Reading a minibinder's interface with a bacterial endonuclease domain-containing protein

Our starting design is a 77-residue helical minibinder that meets its target, a bacterial endonuclease domain-containing protein, mainly through its first and fourth helices.

Target sequence: MLDRHTLRQRGLITTGHHIPYNPRLKEIARQLRRKMTEAEKKLWYGTLRDFDYTILRQKPLDNFIVDFYCPKAKLVIEVDGDSHDAANAVLYDEERDSILESYGLKVIRFQNEDVMNNFERVRKRILTDLSERIGLRIEA

Starting design: MFKFFKSRRIRHLVIVVLYTEDEEFKKAMSEILKEYEKYKDDKEFRKKLAKEYVKLAEKSGSGDPVLLRYFKRLLAQ

Modelled complex:
Amino acid sequence: MLDRHTLRQRGLITTGHHIPYNPRLKEIARQLRRKMTEAEKKLWYGTLRDFDYTILRQKPLDNFIVDFYCPKAKLVIEVDGDSHDAANAVLYDEERDSILESYGLKVIRFQNEDVMNNFERVRKRILTDLSERIGLRIEA
Amino acid sequence: MFKFFKSRRIRHLVIVVLYTEDEEFKKAMSEILKEYEKYKDDKEFRKKLAKEYVKLAEKSGSGDPVLLRYFKRLLAQ
Repeated sequence: MLDRHTLRQRGLITTGHHIPYNPRLKEIARQLRRKMTEAEKKLWYGTLRDFDYTILRQKPLDNFIVDFYCPKAKLVIEVDGDSHDAANAVLYDEERDSILESYGLKVIRFQNEDVMNNFERVRKRILTDLSERIGLRIEA
Repeated sequence: MFKFFKSRRIRHLVIVVLYTEDEEFKKAMSEILKEYEKYKDDKEFRKKLAKEYVKLAEKSGSGDPVLLRYFKRLLAQ
């Protein structure tokens, strides 16, 4: 996707066909996997760990660490607890999403409160999106 | 500095602070982040954080460009 010159200028590396990432994020991502929030744990243990295709936790992509990533579906799943700052969240998310979408990814987001209090609704939405994107890839 | 923040933007800032080699940036941002949980709902505190980020990032070229654009837009409101 990005050429070798652009990768070096942005401090990104890639391992073959994988999305480029900042290698300084690797150790930080490892530490974050050990310190999941309660909402992240509920998503992971409640649905994502047992999904039929690999879902990675705290995955470096570009200069970001995303909460959950399914390579097969090209789907990023995130949990955000900043409900009191929703207007400013939109500004940031537009920039971040633009970069992630340039790699062919879709990003879906949930609030911590929804994960904790409305989990089955969140689970159904996630499984629907995963199935839809995987079905589109399989059918082609 | 491995405290879990629920805000994605603040998590991103913490990550930048953890990997940066700019010690002035790291020190200044770390001090402000110690106060984040207490003052995160205070609009003036959020502006203070944004001002300090922009100042330090522009001085040294440190930080992350997505966060820089975000904080600049926050200050322009």

The binder's first helix runs from an acidic patch around the target's Asp67, Glu78 and Asp80 to a nonpolar one around Leu25, Ile28 and Ile65. Its fourth helix lies along the target helix bearing Tyr92 and Glu95. All structures and binding effects here come from computation, not measurement. Each substitution is made in the binder, on the best design so far, and judged against that design.

What is your best estimate: does alanine in place of Val66 strengthen, weaken or preserve binding?

Prediction: Weakens it greatly. Valine, in the fourth helix, rests against the target's Phe64, Tyr92 and Glu95. Alanine holds none of these contacts and the binder shifts, suggesting that valine's bulk helps seat the helix.

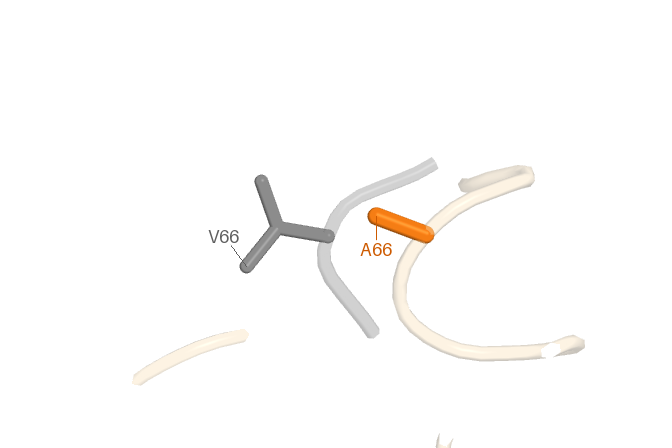
Alanine in place of Val66, old binder overlaid on the new pose, with old side chains gray, new ones orange and target residues blue, though none is near enough to appear here. The close-ups each come from a single predicted structure, whose polar contacts are dashed; only those that persist from model to model count as bonds in the text.

With alanine in place of Arg11, does the binder become less sticky?

Prediction: Yes, far less sticky. This first-helix arginine forms salt bridges with the target's Glu40 and Asp67. Alanine, short and uncharged, offers those acids nothing, which probably explains the loss.

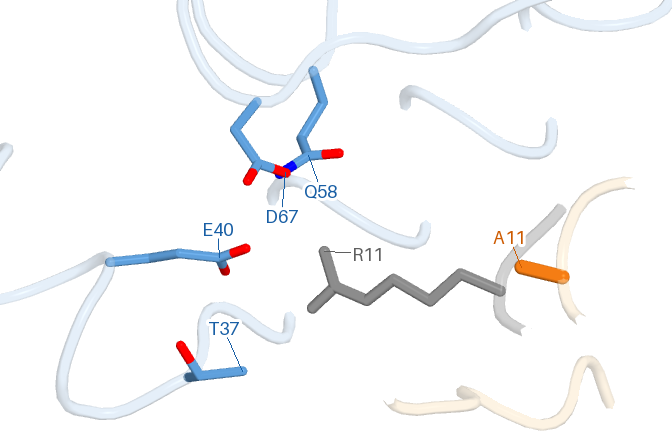
Alanine in place of Arg11, with target Glu40 and Asp67.

Is a design with arginine in place of Ile15 likely to gain or lose affinity?

Prediction: Likely to lose a great deal. Arginine keeps isoleucine's contacts with the target's Ile28 and Ile65, adding Leu25 and a hydrogen bond to the Asn63 backbone. But a charge probably sits badly in this greasy patch, and the binder's Arg11 loses its salt bridges.

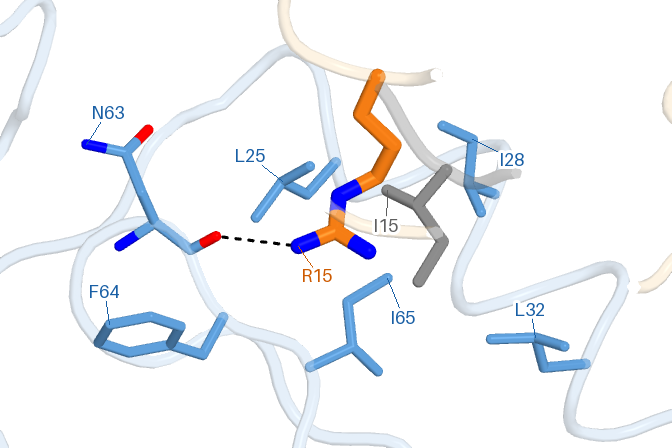
Arginine in place of Ile15, with target Leu25, Ile28, Asn63 and Ile65.

How would you estimate the effect of serine in place of Lys6, tyrosine in place of Arg9, leucine in place of Arg11 and leucine in place of Asp41, together?

Prediction: Binding weakens. The binder shifts, position 6 lets go of the target's Gly81, and both arginines' salt bridges vanish. The new leucines touch the target's Ile28 and His84, apparently without compensating. No single substitution can be blamed.

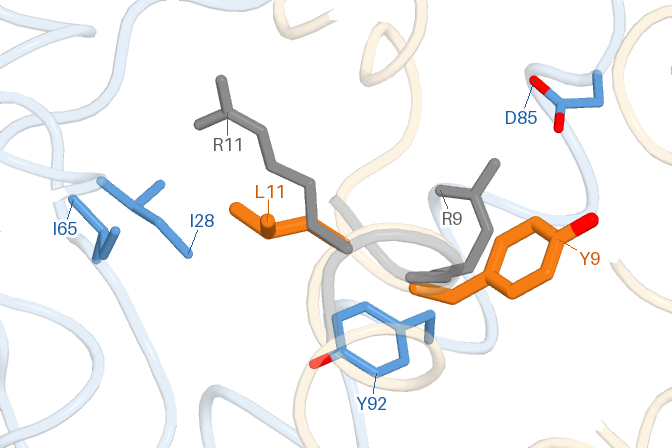
Tyrosine in place of Arg9 and leucine in place of Arg11, old binder overlaid on the new pose, with target Ile28, Asp85 and Tyr92.

With leucine in place of Phe2, lysine in place of Phe4, aspartate in place of Glu21 and isoleucine in place of Leu74, is the binder less sticky?

Prediction: No, it becomes stickier. Leu2 takes over from Phe4 against the target's Leu32, Ile74 settles against Asn88, and the binder's Lys3 pairs with Glu40. Position 21 loses its salt bridge to the target's Arg24, and Arg11 its bridge to Asp67. Credit belongs to the group, and this becomes the best design so far.

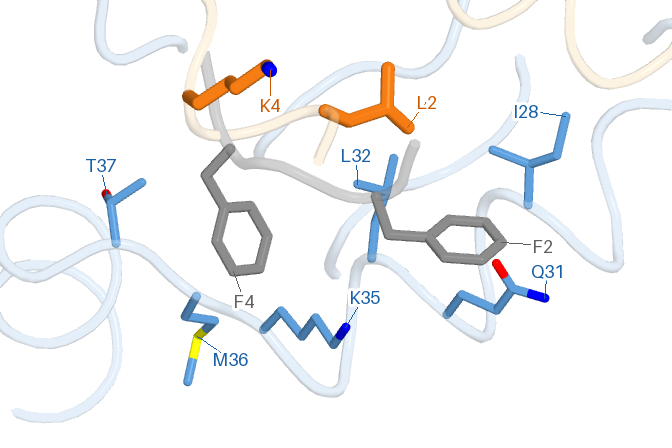
Lysine in place of Phe4 and leucine in place of Phe2, with target Gln31, Leu32 and Lys35.

Would methionine in place of Ile15 gain or lose affinity?

Prediction: Likely neither; affinity probably holds. Methionine keeps the target's Ile28 and Ile65 and reaches Leu25. Arginine reached it too, so staying nonpolar seems to matter more than reach. We keep isoleucine.

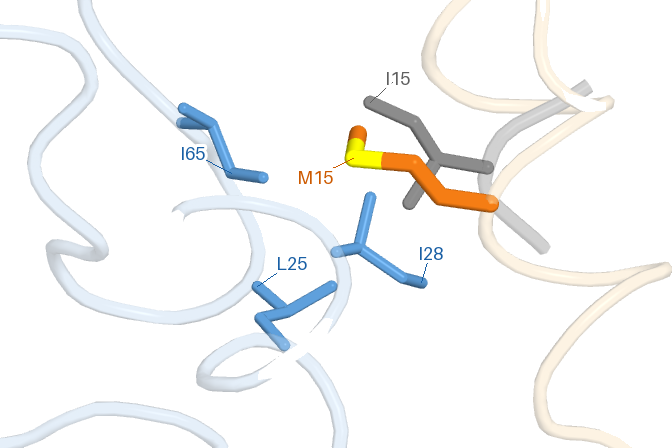
Methionine in place of Ile15, with target Leu25, Ile28 and Ile65.

Does tyrosine in place of Phe5 strengthen, weaken or preserve binding?

Prediction: Preserves it, by this estimate. Neither ring in this loop position makes lasting contact with the target, so the added hydroxyl presumably finds no partner. Phenylalanine stays.

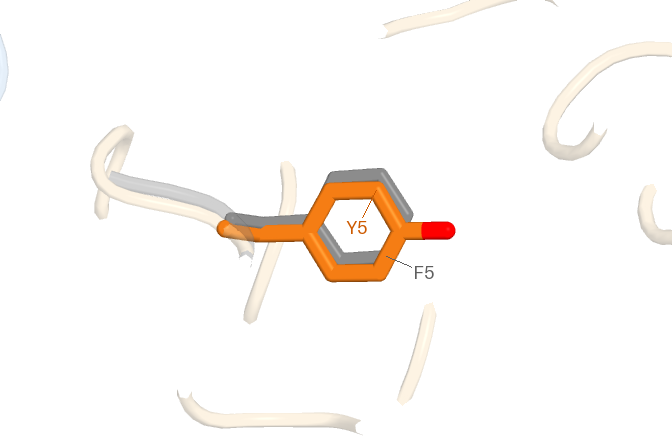
Tyrosine in place of Phe5, with no target residue close enough to draw.

Is the binder less sticky with methionine in place of Lys6, tyrosine in place of Ile15, threonine in place of Asp41 and tyrosine in place of Arg69?

Prediction: Yes, far less. The original residues touched the target's Gly81, Ile28 and Ile65, His84, and Glu95, respectively. This design cannot be placed reliably, so there are no new contacts to explain the loss or single out a cause.

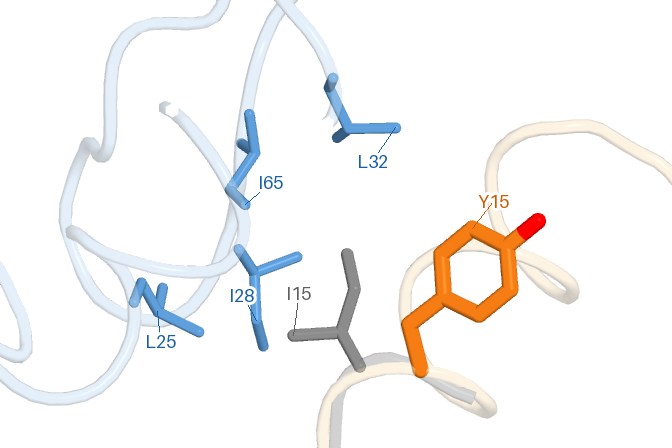
Tyrosine in place of Ile15, with target Leu25, Ile28, Leu32 and Ile65.

Is methionine in place of Arg69 likely to raise or lower affinity?

Prediction: Probably neither. Methionine still lies against the target's Glu95 but cannot form arginine's salt bridge, which suggests that this charge pair is dispensable. With nothing gained, arginine remains.

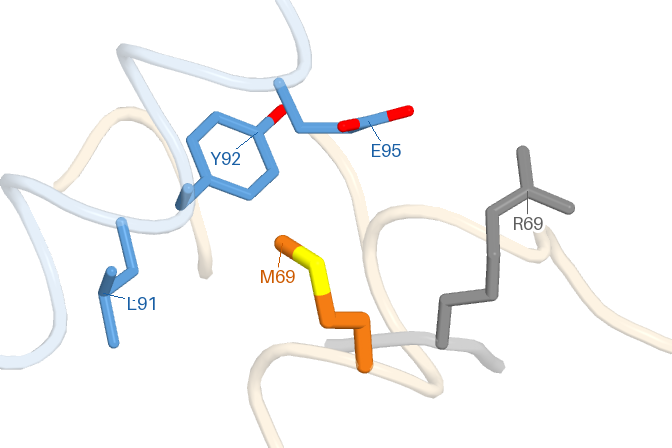
Methionine in place of Arg69, with target Leu91, Tyr92 and Glu95.

What would you estimate for arginine in place of Asp64?

Prediction: Binding is preserved. Aspartate in this loop only grazes the target's Asn63, and arginine only grazes Asn63 and Arg10. The position seems too peripheral for charge reversal to matter, and aspartate stays.

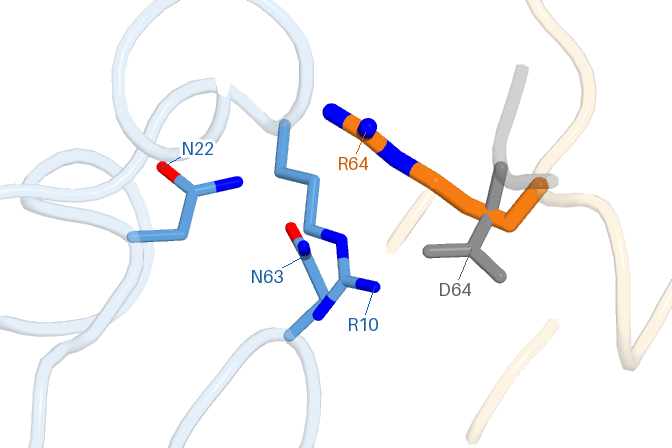
Arginine in place of Asp64, with target Arg10, Asn22 and Asn63.

With lysine in place of Arg8, does the binder become less sticky?

Prediction: Yes, less sticky. Lysine keeps the salt bridges to the target's Asp67, Glu78 and Asp80, and still sits near the like-charged Arg96. It loses arginine's close fit against Glu78, Tyr92 and Arg96, and its hydrogen bond to the Val79 backbone. Charge alone appears insufficient here.

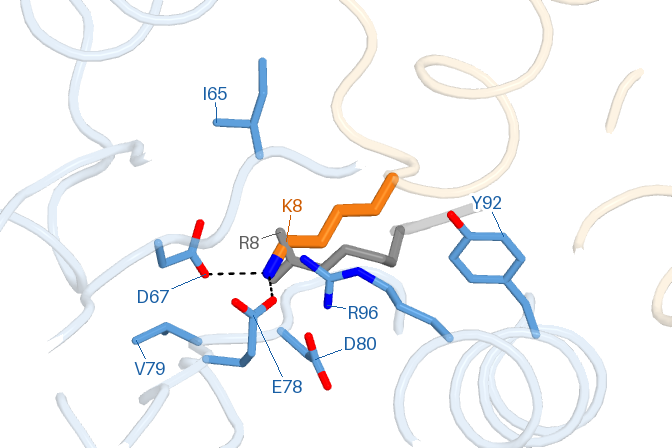
Lysine in place of Arg8, with target Asp67, Glu78, Asp80 and Arg96.

Would you expect phenylalanine in place of His12 to gain or lose affinity?

Prediction: Likely to lose heavily. Histidine nestles against the target's Phe64 and Tyr92 and hydrogen-bonds to the latter. Phenylalanine's larger ring cannot make that bond, a plausible cause, though no trustworthy pose emerges to confirm it.

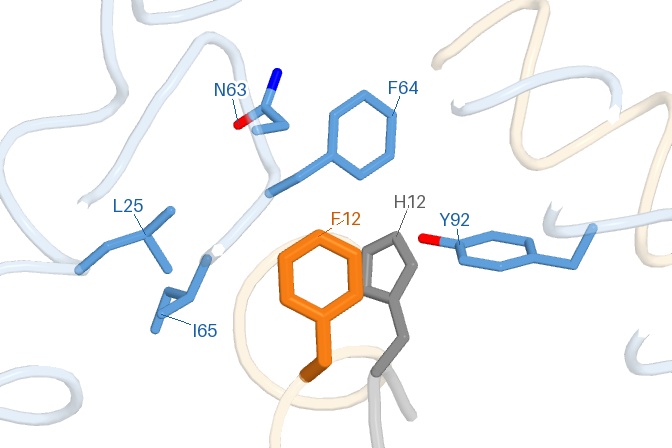
Phenylalanine in place of His12, with target Phe64, Ile65 and Tyr92.

Does tyrosine in place of Leu67 strengthen, weaken or preserve binding?

Prediction: Weakens it sharply, by this estimate. Both side chains touch the target's Tyr92, so local contacts do not explain the drop. The bulkier ring may disturb its neighbours, since the binder's Arg8 loses its fit against Tyr92 and Arg96.

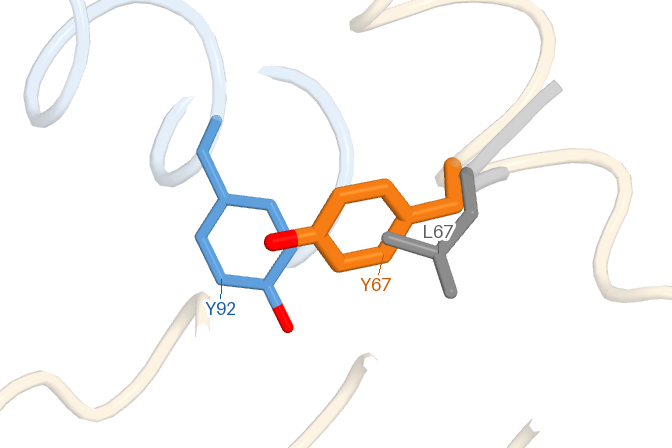
Tyrosine in place of Leu67, with target Tyr92.

With isoleucine in place of Arg8, is the binder less sticky?

Prediction: No, it becomes stickier. The salt bridges go, but isoleucine fits against the target's Glu78, Asp80, Arg96 and Arg109, and its backbone hydrogen-bonds to Asp80. Unlike lysine, it offers a snug fit without a positive charge beside Arg96, which may explain the gain. This is now the best design so far.

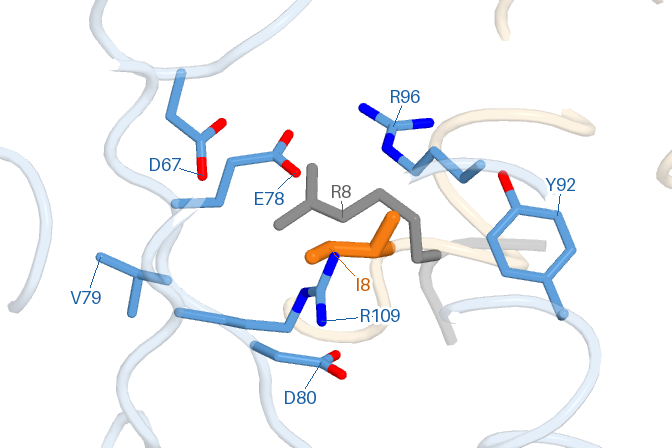
Isoleucine in place of Arg8, with target Glu78, Asp80, Arg96 and Arg109.

Is glutamate in place of Arg9 likely to gain or lose affinity?

Prediction: Likely to lose much of it. Arg9 now bridges to the target's Asp80 and Asp93 and touches Ala89 and Tyr92. Glutamate keeps only Tyr92, and the nearby acids probably repel it.

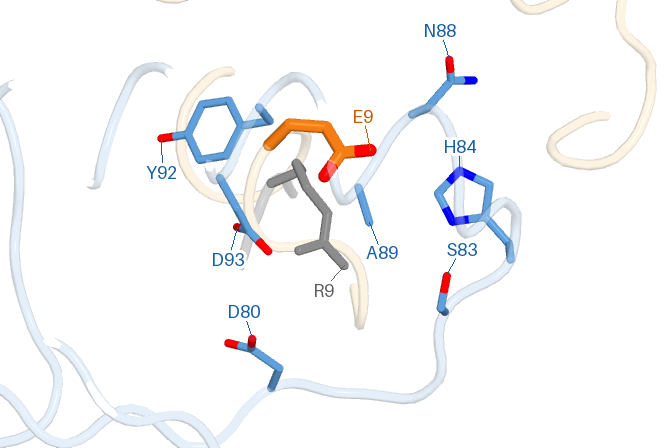
Glutamate in place of Arg9, with target Asp80, Tyr92 and Asp93.

What is your estimate for glycine in place of Arg11, valine in place of Ile15, aspartate in place of Arg69 and serine in place of Arg73, together?

Prediction: Binding weakens greatly. The original residues engaged the target's Asp67 and Val79, its nonpolar patch, Glu95, and Asn88 and Leu91, respectively. No dependable pose remains. The loss echoes alanine at position 11, but the causes cannot be separated.

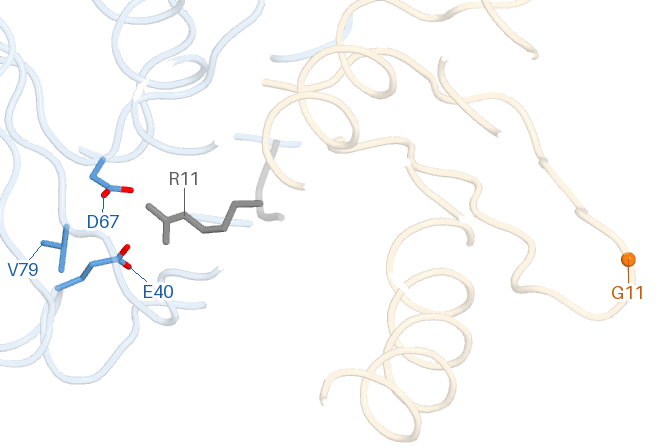
Glycine in place of Arg11, laid onto the earlier design's pose, with target Glu40, Asp67 and Val79.

Does lysine in place of Gly63 make the binder less sticky?

Prediction: No, about equally sticky. Neither residue engages the target from this loop, so the added charge apparently goes unused. Glycine stays.

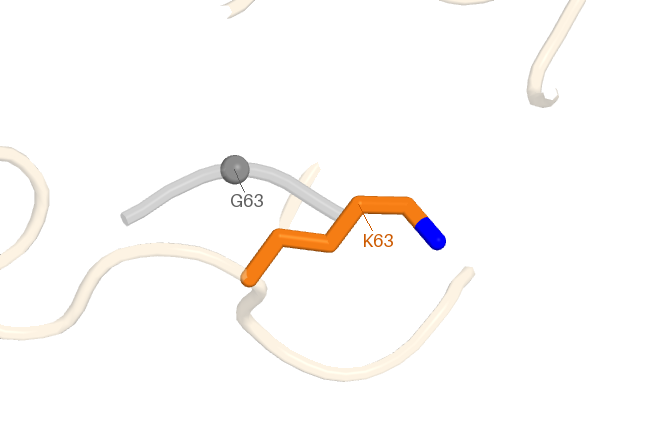
Lysine in place of Gly63, with no target residue close enough to draw.

Would phenylalanine in place of Tyr19 gain or lose affinity?

Prediction: Likely to lose affinity. Both rings lie against the target's Arg24, Leu25 and Ile28, with the same backbone hydrogen bond to Arg24. The binder's Asp21 loses a salt bridge it had gained with Arg24, but the contacts do not show why the hydroxyl matters. Tyrosine stays.

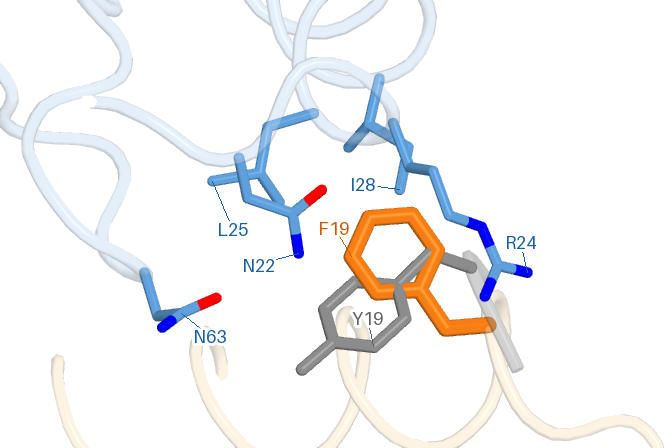
Phenylalanine in place of Tyr19, with target Arg24, Leu25 and Ile28.

The best design overall carries Leu2, Lys4, Ile8, Asp21 and Ile74. It is predicted to bind far better than the starting design, with a confidently modelled interface.

Final design: MLKKFKSIRIRHLVIVVLYTDDEEFKKAMSEILKEYEKYKDDKEFRKKLAKEYVKLAEKSGSGDPVLLRYFKRILAQ

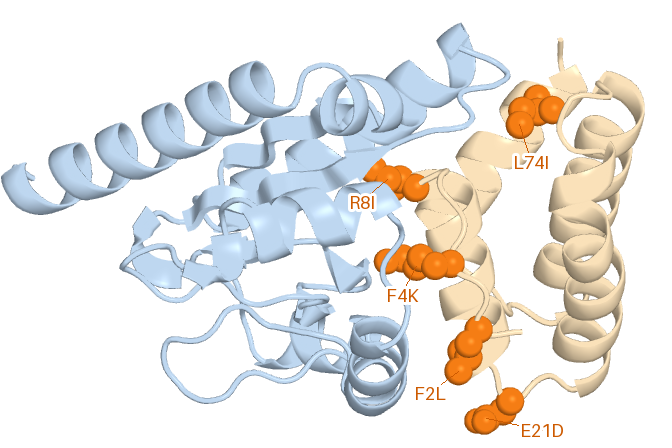
The final complex, target pale blue and binder pale orange, with side chains that differ from the start as orange spheres.

So what does this target want? In the binder's first helix, the predictions favor isoleucine at 8, beside the target's Arg96 and Arg109, and arginines at 9 and 11, facing Asp80, Asp93 and Asp67. They favor histidine at 12 to hydrogen-bond with the target's Tyr92, and isoleucine or methionine at 15 and tyrosine at 19 for the patch around Ile28. In the fourth helix, they favor keeping Val66 and Leu67. The substitutions at 2, 4, 21 and 74 are supported only as a set, while 5, 63, 64 and 69 tolerate the changes tried singly.

The predictions argue against lysine at 8, an acid at 9, alanine at 11 or 66, a positive charge at 15, phenylalanine at 12 or 19, and tyrosine at 67.